The target is a DNA-binding transcriptional regulator of the MarR family from Burkholderiales, possibly shown here as a single domain.

Target sequence: MTSSTSSAASPVCTCFMVRSLSRKISQLYDDTLAPSGLRGTQFSLLVQARNAPDGPPTVSALAEQLHTDRTTMTRNLRTLQQAGFIDLVPGADARSRCVVVTPEGRARIREAAALWRQAQLRVRELCGSEQIGALESLVLGMLPVLETATQESAE

Starting binder, a 69-residue minibinder: MSEEILEKLKEVIKRLKKYGMMPFDPEENDKLEKAMEEAVKEAEDPKEVYKIVIKVYQKFSEEYLKRDQ

Structure prediction before any mutation:
């Protein structure tokens, strides 16, 4: 780790720093994915739905997995359904709906995955592979902890 | 392989999938998961599983990014 651990006298806002980085990375991915017609969040939605371990996930489970509010999830699902990339089918519960990725959706994931790979390479070129790897490891470690703490507070 | 190692392996894989780190086709993900499972077979401490799995993931990801597709 570097010796420059934020000065104690500097009022650095961790939230602002993370949000700024997220915004910049998201712009890069959205720009790179644009030829697929998908934004990064829509690509992630399709992939999570296709790869769900217990078959097609419910809308609620998918929204939770993607850390996405209801309004954004509903809009993305409507857009993807209108494009023919998903179907909404009844779930096990009377009111639940499951997200099924269509063959057209799977083909679009494959196309977008190639562009996603280009975005992965570009961010590593710009920021350095070692630095990006370290960032990913830190995020993977911190998110579950924060997720648990937030759920306990929201009760 | 102990039940503790298997449970930890499943936890780490679930986390990788949840955070978008395994966007590969299911066949590629199956290969990756099998490589992870094989790599942890000799682990005796569940605390080592995360580190082993991430190492396997990173090697796979590097090779995947170099492919012509």
């Amino acid at each position: 780790m570097t010796s420059s651990t934020s000065s104690a006298a500097s009022p650095v806002c961790t939230c602002f720093m993370v949000r700024s980085l997220s915004r910049k990375i998201s712009q890069l991915y959205d720009d790179t994915l644009a030829p697929s017609g998908l934004r990064g969040t829509q690509f992630s939605l399709l992939v999570q739905a296709r790869n769900a371990p217990d078959g097609p996930p419910t809308v609620s489970a998918l929204a939770e997995q993607l850390h996405t509010d209801r309004t954004t999830m509903t809009r993305n699902l409507r857009t993807l359904q209108q494009a023919g990339f998903i179907d909404l089918v009844p779930g096990a519960d009377a009111r639940s709906r499951c997200v099924v990725v269509t063959p057209e959706g799977r083909a679009r994931i494959r196309e977008a995955a190639a562009l996603w790979r280009q975005a992965q390479l570009r961010v590593r070129e710009l920021c350095g592979s070692e630095q990006i790897g370290a960032l990913e490891s830190l995020v993977l470690g911190m998110l579950p902890v924060l997720e648990t703490a937030t759920q306990e507070s929201a009760e | 392989m102990s039940e503790e190692i298997l449970e930890k392996l499943k936890e780490v894989i679930k986390r990788l999938k949840k955070y978008g780190m395994m966007p590969f086709d299911p066949e590629e993900n199956d290969k990756l998961e099998k490589a992870m499972e094989e790599a942890v077979k000799e682990a005796e401490d569940p605390k080592e599983v995360y580190k082993i799995v991430i190492k396997v993931y990173q090697k796979f990801s590097e090779e995947y990014l170099k492919r012509d597709q």

The site on the target is built mostly from helices. One stretch offers Phe43, Val47, Gln48, Arg50 and Asn51. Another runs from Ala113 through Trp116, Arg117, Gln120 and Leu121 to Arg124. A third, from Gly133 to Glu147, includes Ser137, Leu140, Leu143 and Pro144. The surface is therefore mixed: greasy patches, several positively charged arginines, and a negative charge at Glu147. The starting binder meets it with the end of its helix 1 (Arg15 to Tyr19), the loop that follows (Met21 to Asp25), and its helix 3 (Tyr50 to Leu65).

Structures and binding changes alike come from computation, and no experiment has confirmed them.

In each round, substitutions are made on the baseline, the best design so far. Try to answer each question before reading on.

## Round 1: Leu65 to Ile

Leu65 to Ile would impair recognition of the target. True?

Not true; recognition is predicted to improve, and Ile65 joins the baseline. Residue 65 lies near the end of the binder's helix 3. Leu65 rests against the target's Arg117, Gln120, Leu121 and Arg124. Ile65 keeps all four and adds Trp116. The two side chains are equally greasy and equal in size, so the gain probably comes from their different branching, which seems to fit this groove a little better.

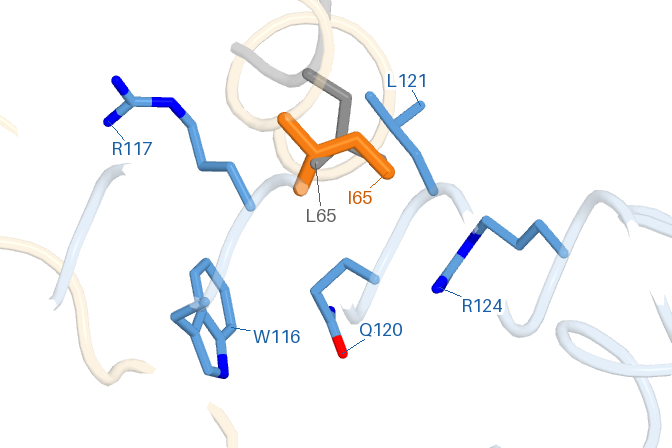
Leu65 (gray) replaced by Ile (orange) on the binder, with target residues Trp116, Arg117, Gln120, Leu121 and Arg124 in blue. Here and below, any dashes link polar atoms that lie close in one sampled model; only those that persist from model to model count as bonds in the text.

## Round 2: Tyr64 to Trp

Can Tyr64 to Trp be regarded as beneficial for engagement of the target?

No, it is predicted to be detrimental, and the baseline stays as it was. Tyr64, next door on helix 3, lies against the target's Trp116 and Arg117, and Trp64 does the same. The losses are elsewhere: the backbone of binder Met22 gives up its hydrogen bond to target Asn51, and binder Gln58 gives up one to target Ser137. Tryptophan's extra bulk may be hard to accommodate here.

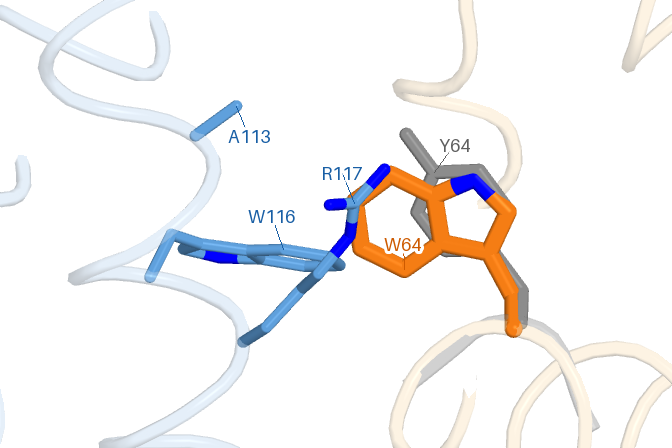
Tyr64 to Trp on the binder, beside target residues Ala113, Trp116 and Arg117.

## Round 3: Tyr50 to Phe with Tyr64 to Trp

If Tyr50 to Phe and Tyr64 to Trp were made together, would binding to the target suffer?

Yes, binding is expected to suffer, and the baseline is kept. On the binder's helix 3, Tyr50 only grazes the target's Ser137, Leu140 and Gly141, while Phe50 settles against Leu140. Trp64 holds on to Trp116 and Arg117, reaches Ala113, and makes a backbone hydrogen bond to Arg117. The backbone of binder Lys17 also gains a hydrogen bond to target Gln48, though binder Tyr19 leaves target Pro144. The contacts alone do not explain the decline. Round 2 shows Trp64 to be unfavorable by itself; what Phe50 contributes remains open.

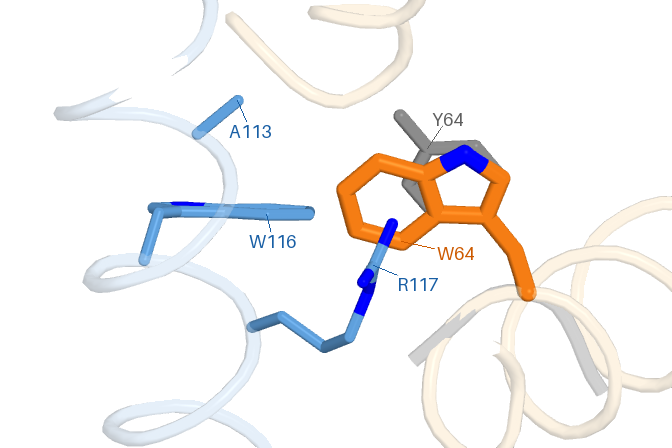
Tyr64 to Trp, from the pair with Tyr50 to Phe, near target residues Ala113, Trp116 and Arg117.

## Round 4: Met21 to Ile

Met21 to Ile would impair recognition of the target. True?

True, recognition is predicted to be impaired, and the substitution is dropped. Met21 sits in the loop after the binder's helix 1, touching the target's Glu136 and Leu140. Ile21 leaves both and lies against Gln48 instead, while binder Gln58 loses its hydrogen bond to target Ser137. Methionine is long and flexible; the shorter, branched isoleucine probably cannot cover the same ground.

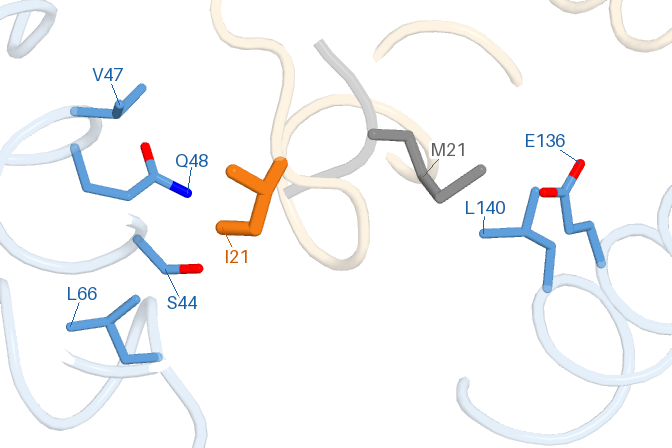
Met21 to Ile in the binder's loop, with target residues Ser44, Val47, Gln48, Leu66, Glu136 and Leu140.

## Round 5: Ile5 to Asn, Leu16 to Ile and Asp25 to Glu

Can Ile5 to Asn, Leu16 to Ile and Asp25 to Glu, made together, be regarded as beneficial for engagement of the target?

Yes, the trio is predicted to be beneficial, and all three enter the baseline. Residue 5, early in the binder's helix 1, has no lasting contact with the target before or after. At position 16, further along that helix, the contact with target Leu140 becomes lighter. In the loop, Asp25 brushes target Arg50, and Glu25 brushes both Arg50 and Arg117. The backbone of binder Lys18 also gains a hydrogen bond to target His67. Glutamate has aspartate's charge on a longer side chain, which may help it reach the second arginine, but nothing here separates the three contributions.

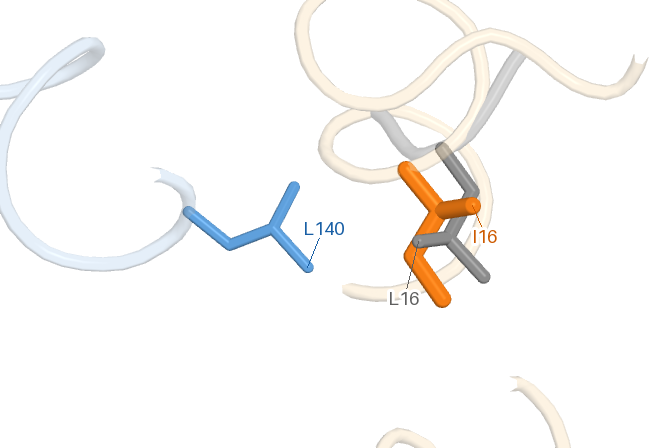
Leu16 to Ile on the binder's helix 1, facing target residue Leu140.

## Round 6: Glu25 to Trp with Tyr50 to Leu

If Glu25 to Trp and Tyr50 to Leu were made, would binding to the target suffer?

Yes, binding is predicted to suffer badly, and the baseline stands. Glu25 lightly touches the target's Arg50 and Arg117; Trp25 lies against Arg50 and Arg110. Tyr50's light contacts with Ser137, Leu140 and Gly141 vanish with Leu50, and binder Gln58 loses its hydrogen bond to Ser137. One likely factor is the loss of a negative charge among arginines, though the two changes are not separated.

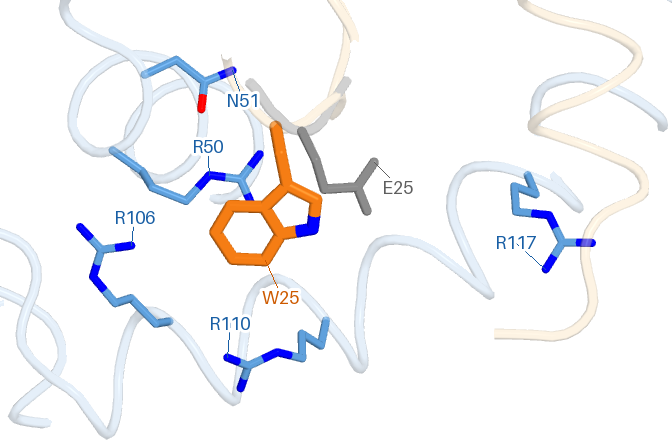
Glu25 to Trp in the binder's loop, among target residues Arg50, Asn51, Arg106, Arg110 and Arg117.

## Round 7: Arg15 to Phe with Lys18 to Tyr

Arg15 to Phe together with Lys18 to Tyr would impair recognition of the target. True?

True, recognition is predicted to be impaired, so neither is carried forward. Both residues are on the binder's helix 1. Arg15 rests on target Pro144, and Phe15 covers Leu143 as well. Lys18 has a salt bridge with target Glu147 and a backbone hydrogen bond to His67; Tyr18 has neither and lies against Gln65. In the loop, binder Met22 gains Trp116 and Pro23 gains Phe43 and Val47, but Met22's backbone hydrogen bond to Asn51 is lost. Tyr19 also leaves Pro144, and Ile65 leaves Trp116. Losing the positive charge opposite Glu147 is a plausible cost.

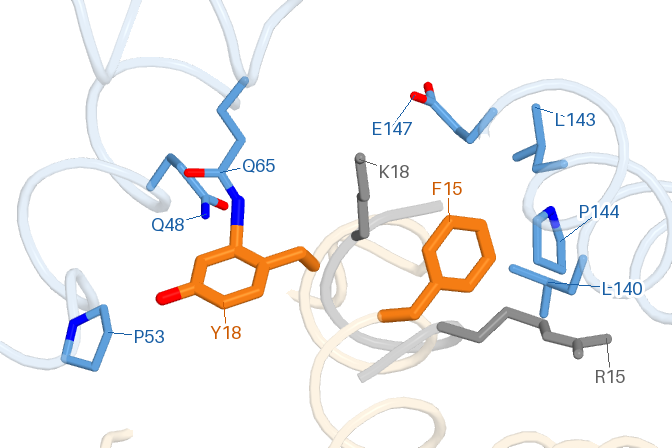
Arg15 to Phe and Lys18 to Tyr on the binder, with target residues Gln48, Pro53, Gln65, Leu140, Leu143, Pro144 and Glu147.

## Round 8: Lys17 to Arg, Glu25 to Asp and Ile65 to Leu

Can Lys17 to Arg, Glu25 to Asp and Ile65 to Leu be regarded as beneficial for engagement of the target?

No, the set is predicted to be detrimental, and the baseline is unchanged. On helix 1, Lys17 has no lasting contact, and Arg17 merely skims target Gln48. Asp25 touches Arg50 and Asn51 but no longer Arg117. Leu65 keeps Trp116, Arg117, Gln120 and Leu121 but loses Arg124. Binder Gln58 also loses its hydrogen bond to Ser137. Aspartate's shorter side chain probably falls short of Arg117, although the three effects cannot be told apart.

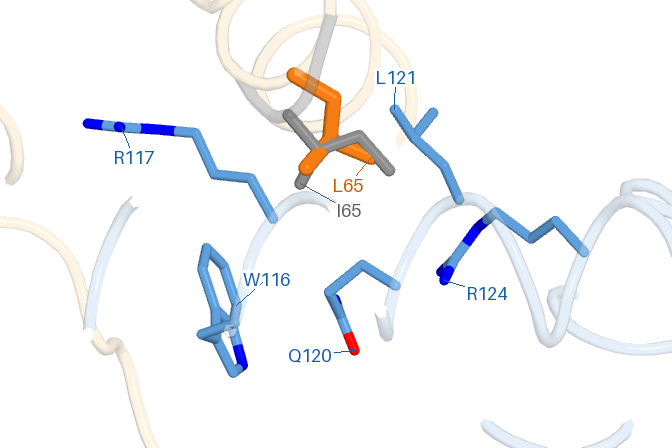
Ile65 to Leu on the binder, with target residues Trp116, Arg117, Gln120, Leu121 and Arg124.

## Round 9: Phe24 to Ser with Tyr50 to Ser

If Phe24 to Ser and Tyr50 to Ser were made, would binding to the target suffer?

Yes, a large loss of binding is predicted, and both are left out. In the loop, Phe24 makes a backbone hydrogen bond to target Asn51; Ser24 just touches that residue. Ser50 has no lasting contact at all. Three other backbone hydrogen bonds disappear: binder Lys18 to target His67, Met22 to Asn51, and Pro23 to Arg50. Binder Arg15 gains only Leu140 in return. Two large aromatic side chains have become small polar ones, which probably leaves the binder poorly anchored.

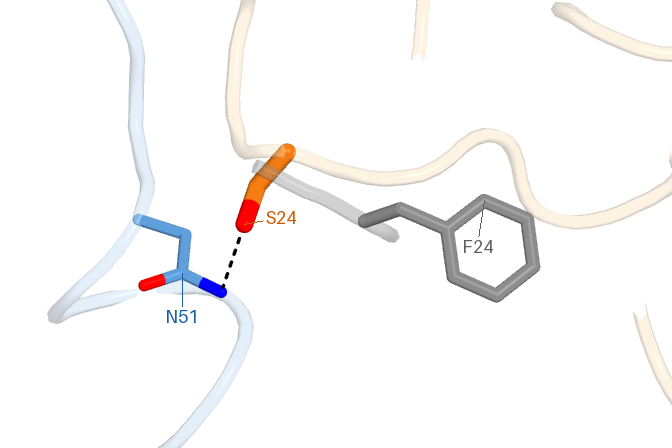
Phe24 to Ser near target residue Asn51, with the old binder laid onto the new pose.

## Round 10: Met21 to Gly, Tyr64 to Trp and Asp68 to Pro

Met21 to Gly, Tyr64 to Trp and Asp68 to Pro together would impair recognition of the target. True?

True, recognition is predicted to be impaired, and the baseline holds. Met21 lies against target Ser44 and Gln48, while Gly21 only skims Trp116. Tyr64 touches Trp116 and Arg117 and hydrogen-bonds to Arg117; Trp64 adds Ala113, but its hydrogen bond to Arg117 now comes from the backbone. Asp68, in the binder's tail, loses its salt bridge with Arg117 on becoming proline. Binder Pro23 gains Phe43 and Val47, and Glu25 gains a salt bridge with Arg50. Against that, Met22's backbone hydrogen bond to Asn51 goes, as do Ile65's contacts with Trp116 and Arg124. The uncharged proline cannot replace aspartate opposite an arginine, but the blame may well be shared.

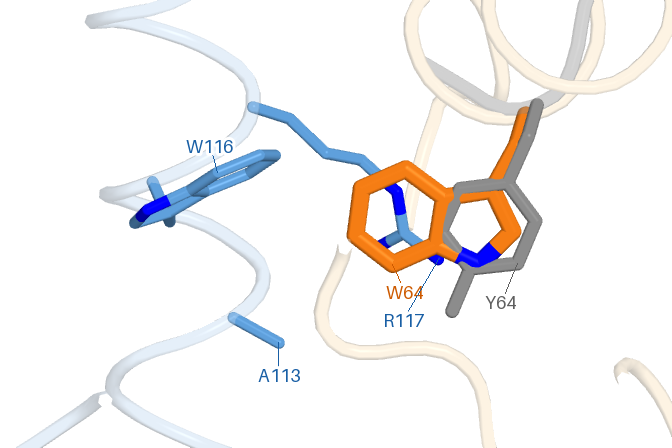
Tyr64 to Trp, from the set of three, near target residues Ala113, Trp116 and Arg117.

## Round 11: Glu25 to Asp, Tyr64 to Phe and Ile65 to Asn

Can Glu25 to Asp, Tyr64 to Phe and Ile65 to Asn be regarded as beneficial for engagement of the target?

No, they are predicted to be strongly detrimental, and none is kept. Asp25 again trades target Arg117 for Asn51 while still touching Arg50. Phe64 keeps Arg117 but loses Trp116 and the hydrogen bond. Asn65 keeps only Arg117 out of five contacts. Binder Gln58 loses hydrogen bonds to Ser137 and to the backbone of Gly133. New contacts from binder Arg15 to Leu140, and from Met21 and Pro23 to Phe43, do not make up for this. Polar asparagine is probably a poor stand-in for greasy isoleucine in this groove.

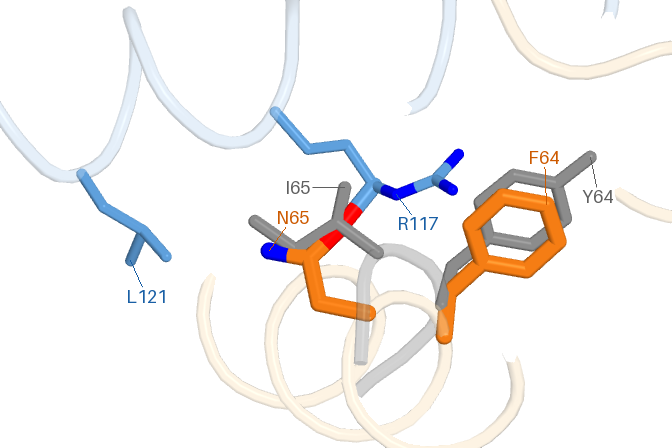
Tyr64 to Phe and Ile65 to Asn near target residues Arg117 and Leu121, with the old binder laid onto the new pose.

## Round 12: Tyr50 to Phe

If Tyr50 to Phe were made, would binding to the target suffer?

Yes, binding is predicted to suffer, and Tyr50 stays in the baseline. Tyr50 only lightly touches the target's Ser137, Leu140 and Gly141. Phe50 sits more firmly on Leu140 and Gly141 and gives up Ser137. By contacts alone this looks like a fair trade, so they do not explain the result.

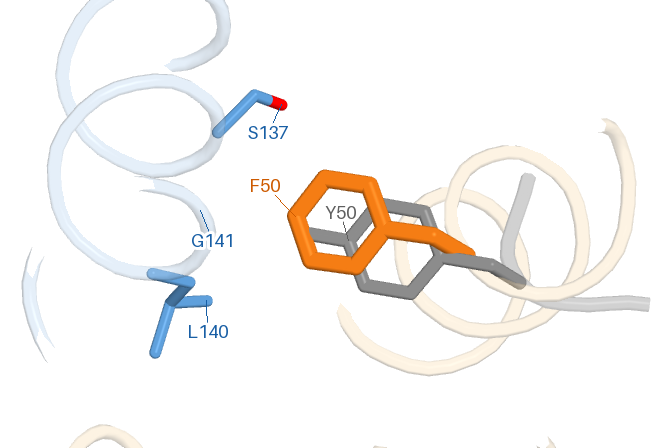
Tyr50 to Phe on the binder's helix 3, with target residues Ser137, Leu140 and Gly141.

## Round 13: Ile54 to Tyr with Tyr64 to Phe

Ile54 to Tyr together with Tyr64 to Phe would impair recognition of the target. True?

True, recognition is predicted to be impaired, and the baseline remains. On helix 3, Ile54 grazes target Ser137 and Leu140, while Tyr54 presses on Leu140 alone. Phe64 still covers Trp116 and Arg117, now with a backbone hydrogen bond to Arg117 in place of tyrosine's. Binder Met22 gains Trp116 and Pro23 gains Phe43 and Val47, but Met22 loses its backbone hydrogen bond to Asn51. Gln58 loses its hydrogen bonds to Ser137 and to the backbone of Gly133. The lost polar contacts may outweigh the greasy gains.

## Round 14: Glu25 to Asp with Asp68 to Glu

Can Glu25 to Asp and Asp68 to Glu be regarded as beneficial for engagement of the target?

No, the pair is predicted to be detrimental, and the baseline is retained. Asp25 once more touches Arg50 and Asn51 rather than Arg50 and Arg117. Asp68 has a salt bridge with target Arg117; Glu68 barely meets that residue. Both substitutions preserve negative charge, so side-chain length probably matters at one or both positions.

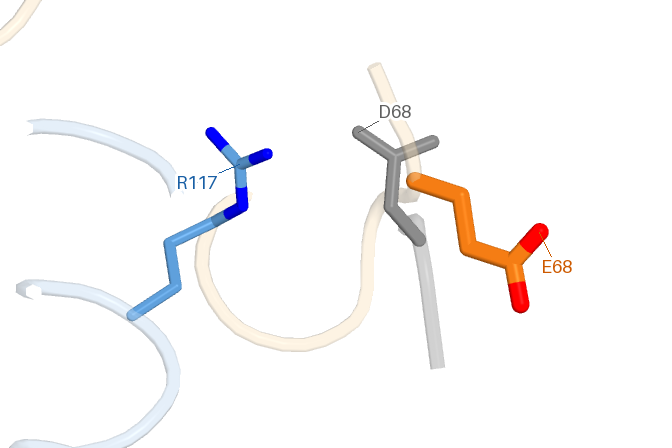
Asp68 to Glu in the binder's tail, facing target residue Arg117.

## Round 15: Glu25 to Asn, Tyr64 to Arg and Ile65 to Met

If Glu25 to Asn, Tyr64 to Arg and Ile65 to Met were made, would binding to the target suffer?

Yes, binding is predicted to suffer greatly, and all three are discarded. Asn25 touches Arg50 and Asn51 but not Arg117. Arg64 puts a positive charge close to target Arg117, where Tyr64 had a hydrogen bond. Met65 keeps only Arg117. Binder Gln58 loses its hydrogen bonds to Ser137 and the backbone of Gly133, while Met21 gains Trp116, Pro26 gains Asn51 and Tyr50 gains Ser137. Repulsion between like charges is a likely contributor.

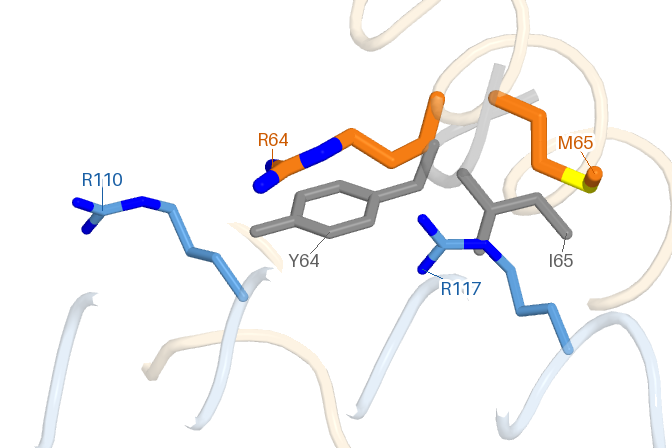
Tyr64 to Arg and Ile65 to Met near target residues Arg110 and Arg117, with the old binder laid onto the new pose.

## Round 16: Lys17 to Arg, Tyr64 to Asp and Ile65 to Tyr

Lys17 to Arg, Tyr64 to Asp and Ile65 to Tyr together would impair recognition of the target. True?

True, recognition is predicted to be severely impaired, and the baseline stays. Arg17 again just skims target Gln48. Asp64 forms a salt bridge with Arg117 but leaves Trp116. Tyr65 keeps Leu121, adds Gln118, and loses Trp116, Arg117, Gln120 and Arg124. Binder Met21 and Pro23 gain Phe43, and Glu25 gains a salt bridge with Arg50, yet Gln58 loses both its hydrogen bonds. A favorable charge pair is evidently not enough here; bulky Tyr65 may fit the groove poorly.

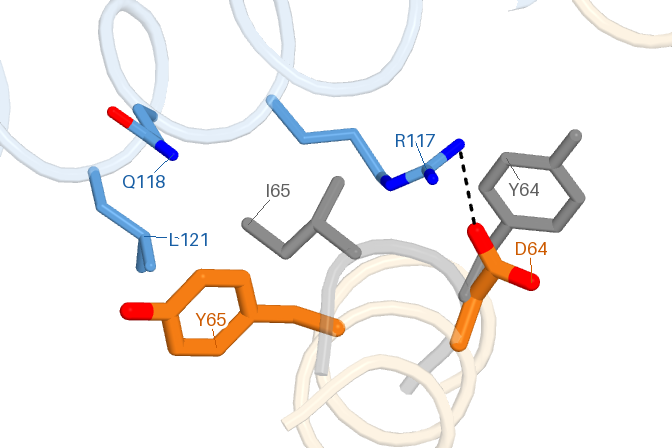
Tyr64 to Asp and Ile65 to Tyr near target residues Arg117, Gln118 and Leu121, with the old binder laid onto the new pose.

## Round 17: Arg15 to Thr with Tyr50 to Phe

Can Arg15 to Thr and Tyr50 to Phe be regarded as beneficial for engagement of the target?

Yes, the pair is predicted to be beneficial, and both join the baseline. Arg15 rests on target Pro144; Thr15 touches Leu140 too. Phe50 sits on Leu140 and Gly141, as in Round 12. Binder Lys18 now also lies against Glu147, Met22 against Trp116, and Pro23 against Phe43. In exchange, Tyr19 leaves Pro144, Met22 loses its backbone hydrogen bond to Asn51, and Gln58 loses the one to Ser137. Phe50 alone was unfavorable, so the gain depends on having Thr15 present. The small, uncharged threonine may suit this greasy patch, but it was not tried alone.

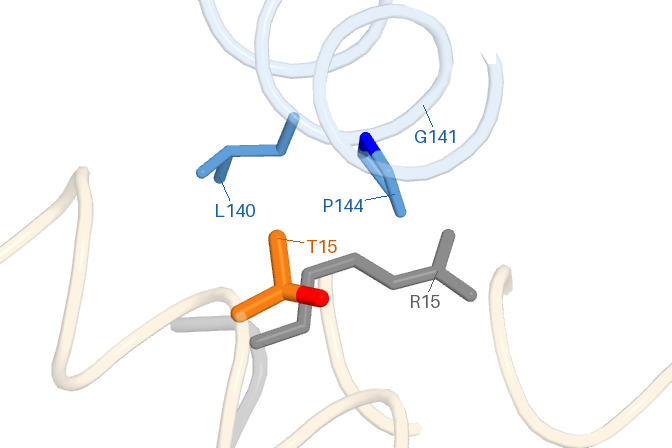
Arg15 to Thr on the binder's helix 1, with target residues Leu140, Gly141 and Pro144.

## Round 18: Lys18 to Pro

If Lys18 to Pro were made, would binding to the target suffer?

Yes, binding is predicted to suffer badly, and Lys18 is kept. Lys18 lies against target His67 and Glu147 and forms a salt bridge with Glu147. Pro18 merely touches Gln65. Binder Thr15 and Tyr57 both lose Leu140, and binder Arg67 ends up against Arg117, like charge to like. Proline carries no charge and tends to disrupt helices, so both the salt bridge and the shape of helix 1 may be at stake.

## Round 19: Met21 to Gly with Tyr64 to Trp

Met21 to Gly together with Tyr64 to Trp would impair recognition of the target. True?

True, recognition is predicted to be impaired, and the baseline is unchanged. Met21 lies against target Gln48, while Gly21 only brushes Trp116. Trp64 keeps Trp116 and Arg117, with a backbone hydrogen bond to Arg117 replacing tyrosine's. Glycine has no side chain to fill the space methionine occupied, and Trp64 was already unfavorable alone in Round 2.

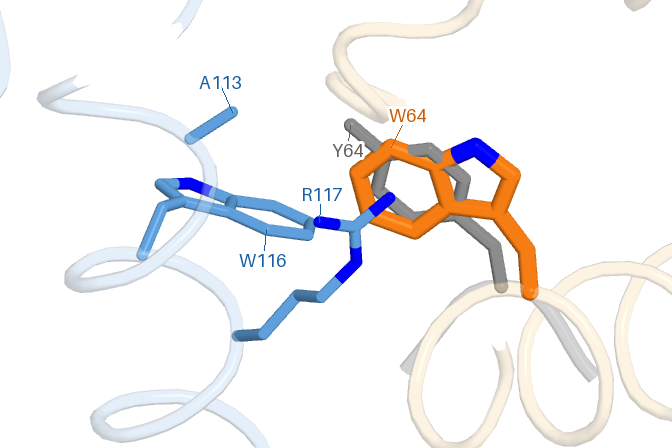
Tyr64 to Trp, from the pair with Met21 to Gly, near target residues Ala113, Trp116 and Arg117.

## The design that stands

The overall best is the baseline set in Round 17. It differs from the start by Ile5 to Asn, Arg15 to Thr, Leu16 to Ile, Asp25 to Glu, Tyr50 to Phe and Leu65 to Ile, and is predicted to bind far better than the starting design.

Final binder: MSEENLEKLKEVIKTIKKYGMMPFEPEENDKLEKAMEEAVKEAEDPKEVFKIVIKVYQKFSEEYIKRDQ

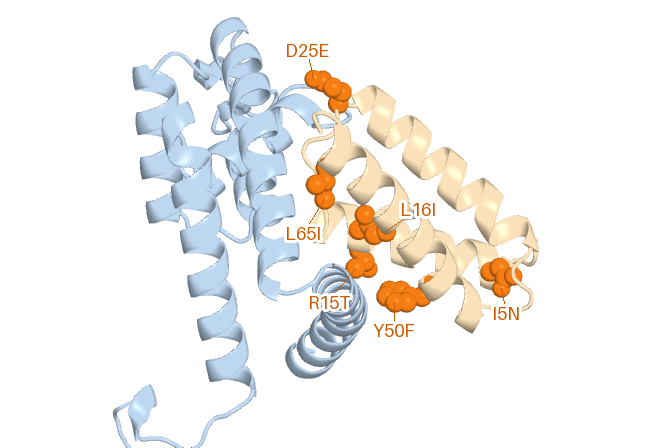
The whole final complex, with the target in pale blue, the binder in pale orange, and the side chains that differ from the start as orange spheres.

## What this target wants from a binder

The predictions favor a greasy, branched side chain at binder position 65, over the target's Gln120 and Leu121. Isoleucine beats leucine when tested alone; asparagine, methionine and tyrosine all appear in sets that do much worse.

Next door, they favor tyrosine at 64, which covers Trp116 and hydrogen-bonds to Arg117. Tryptophan is worse even alone. Phenylalanine, arginine and aspartate fail only in company, so their own shares are uncertain, but a positive charge beside Arg117 is a sensible thing to avoid.

Negative charge suits the arginines. Glutamate at 25 pairs with Arg50 and aspartate at 68 with Arg117 in the final model. Swapping these lengths together is unfavorable, though neither position was tested alone. Opposite Glu147, lysine at 18 is favored, and proline there is heavily penalized.

Around Leu140, threonine at 15 and phenylalanine at 50 work as a pair. Phenylalanine without that threonine does not, a reminder that a substitution's value depends on its neighbors.

In the loop, methionine at 21 is favored over isoleucine, and probably over glycine. Phenylalanine at 24 is best left alone: serine there, paired with serine at 50, goes with a large predicted loss.

Finally, a new contact is no guarantee. Several unfavorable rounds gain contacts at Phe43, Val47 or Trp116 while losing hydrogen bonds or salt bridges elsewhere, so weigh the whole interface before trusting a single gain.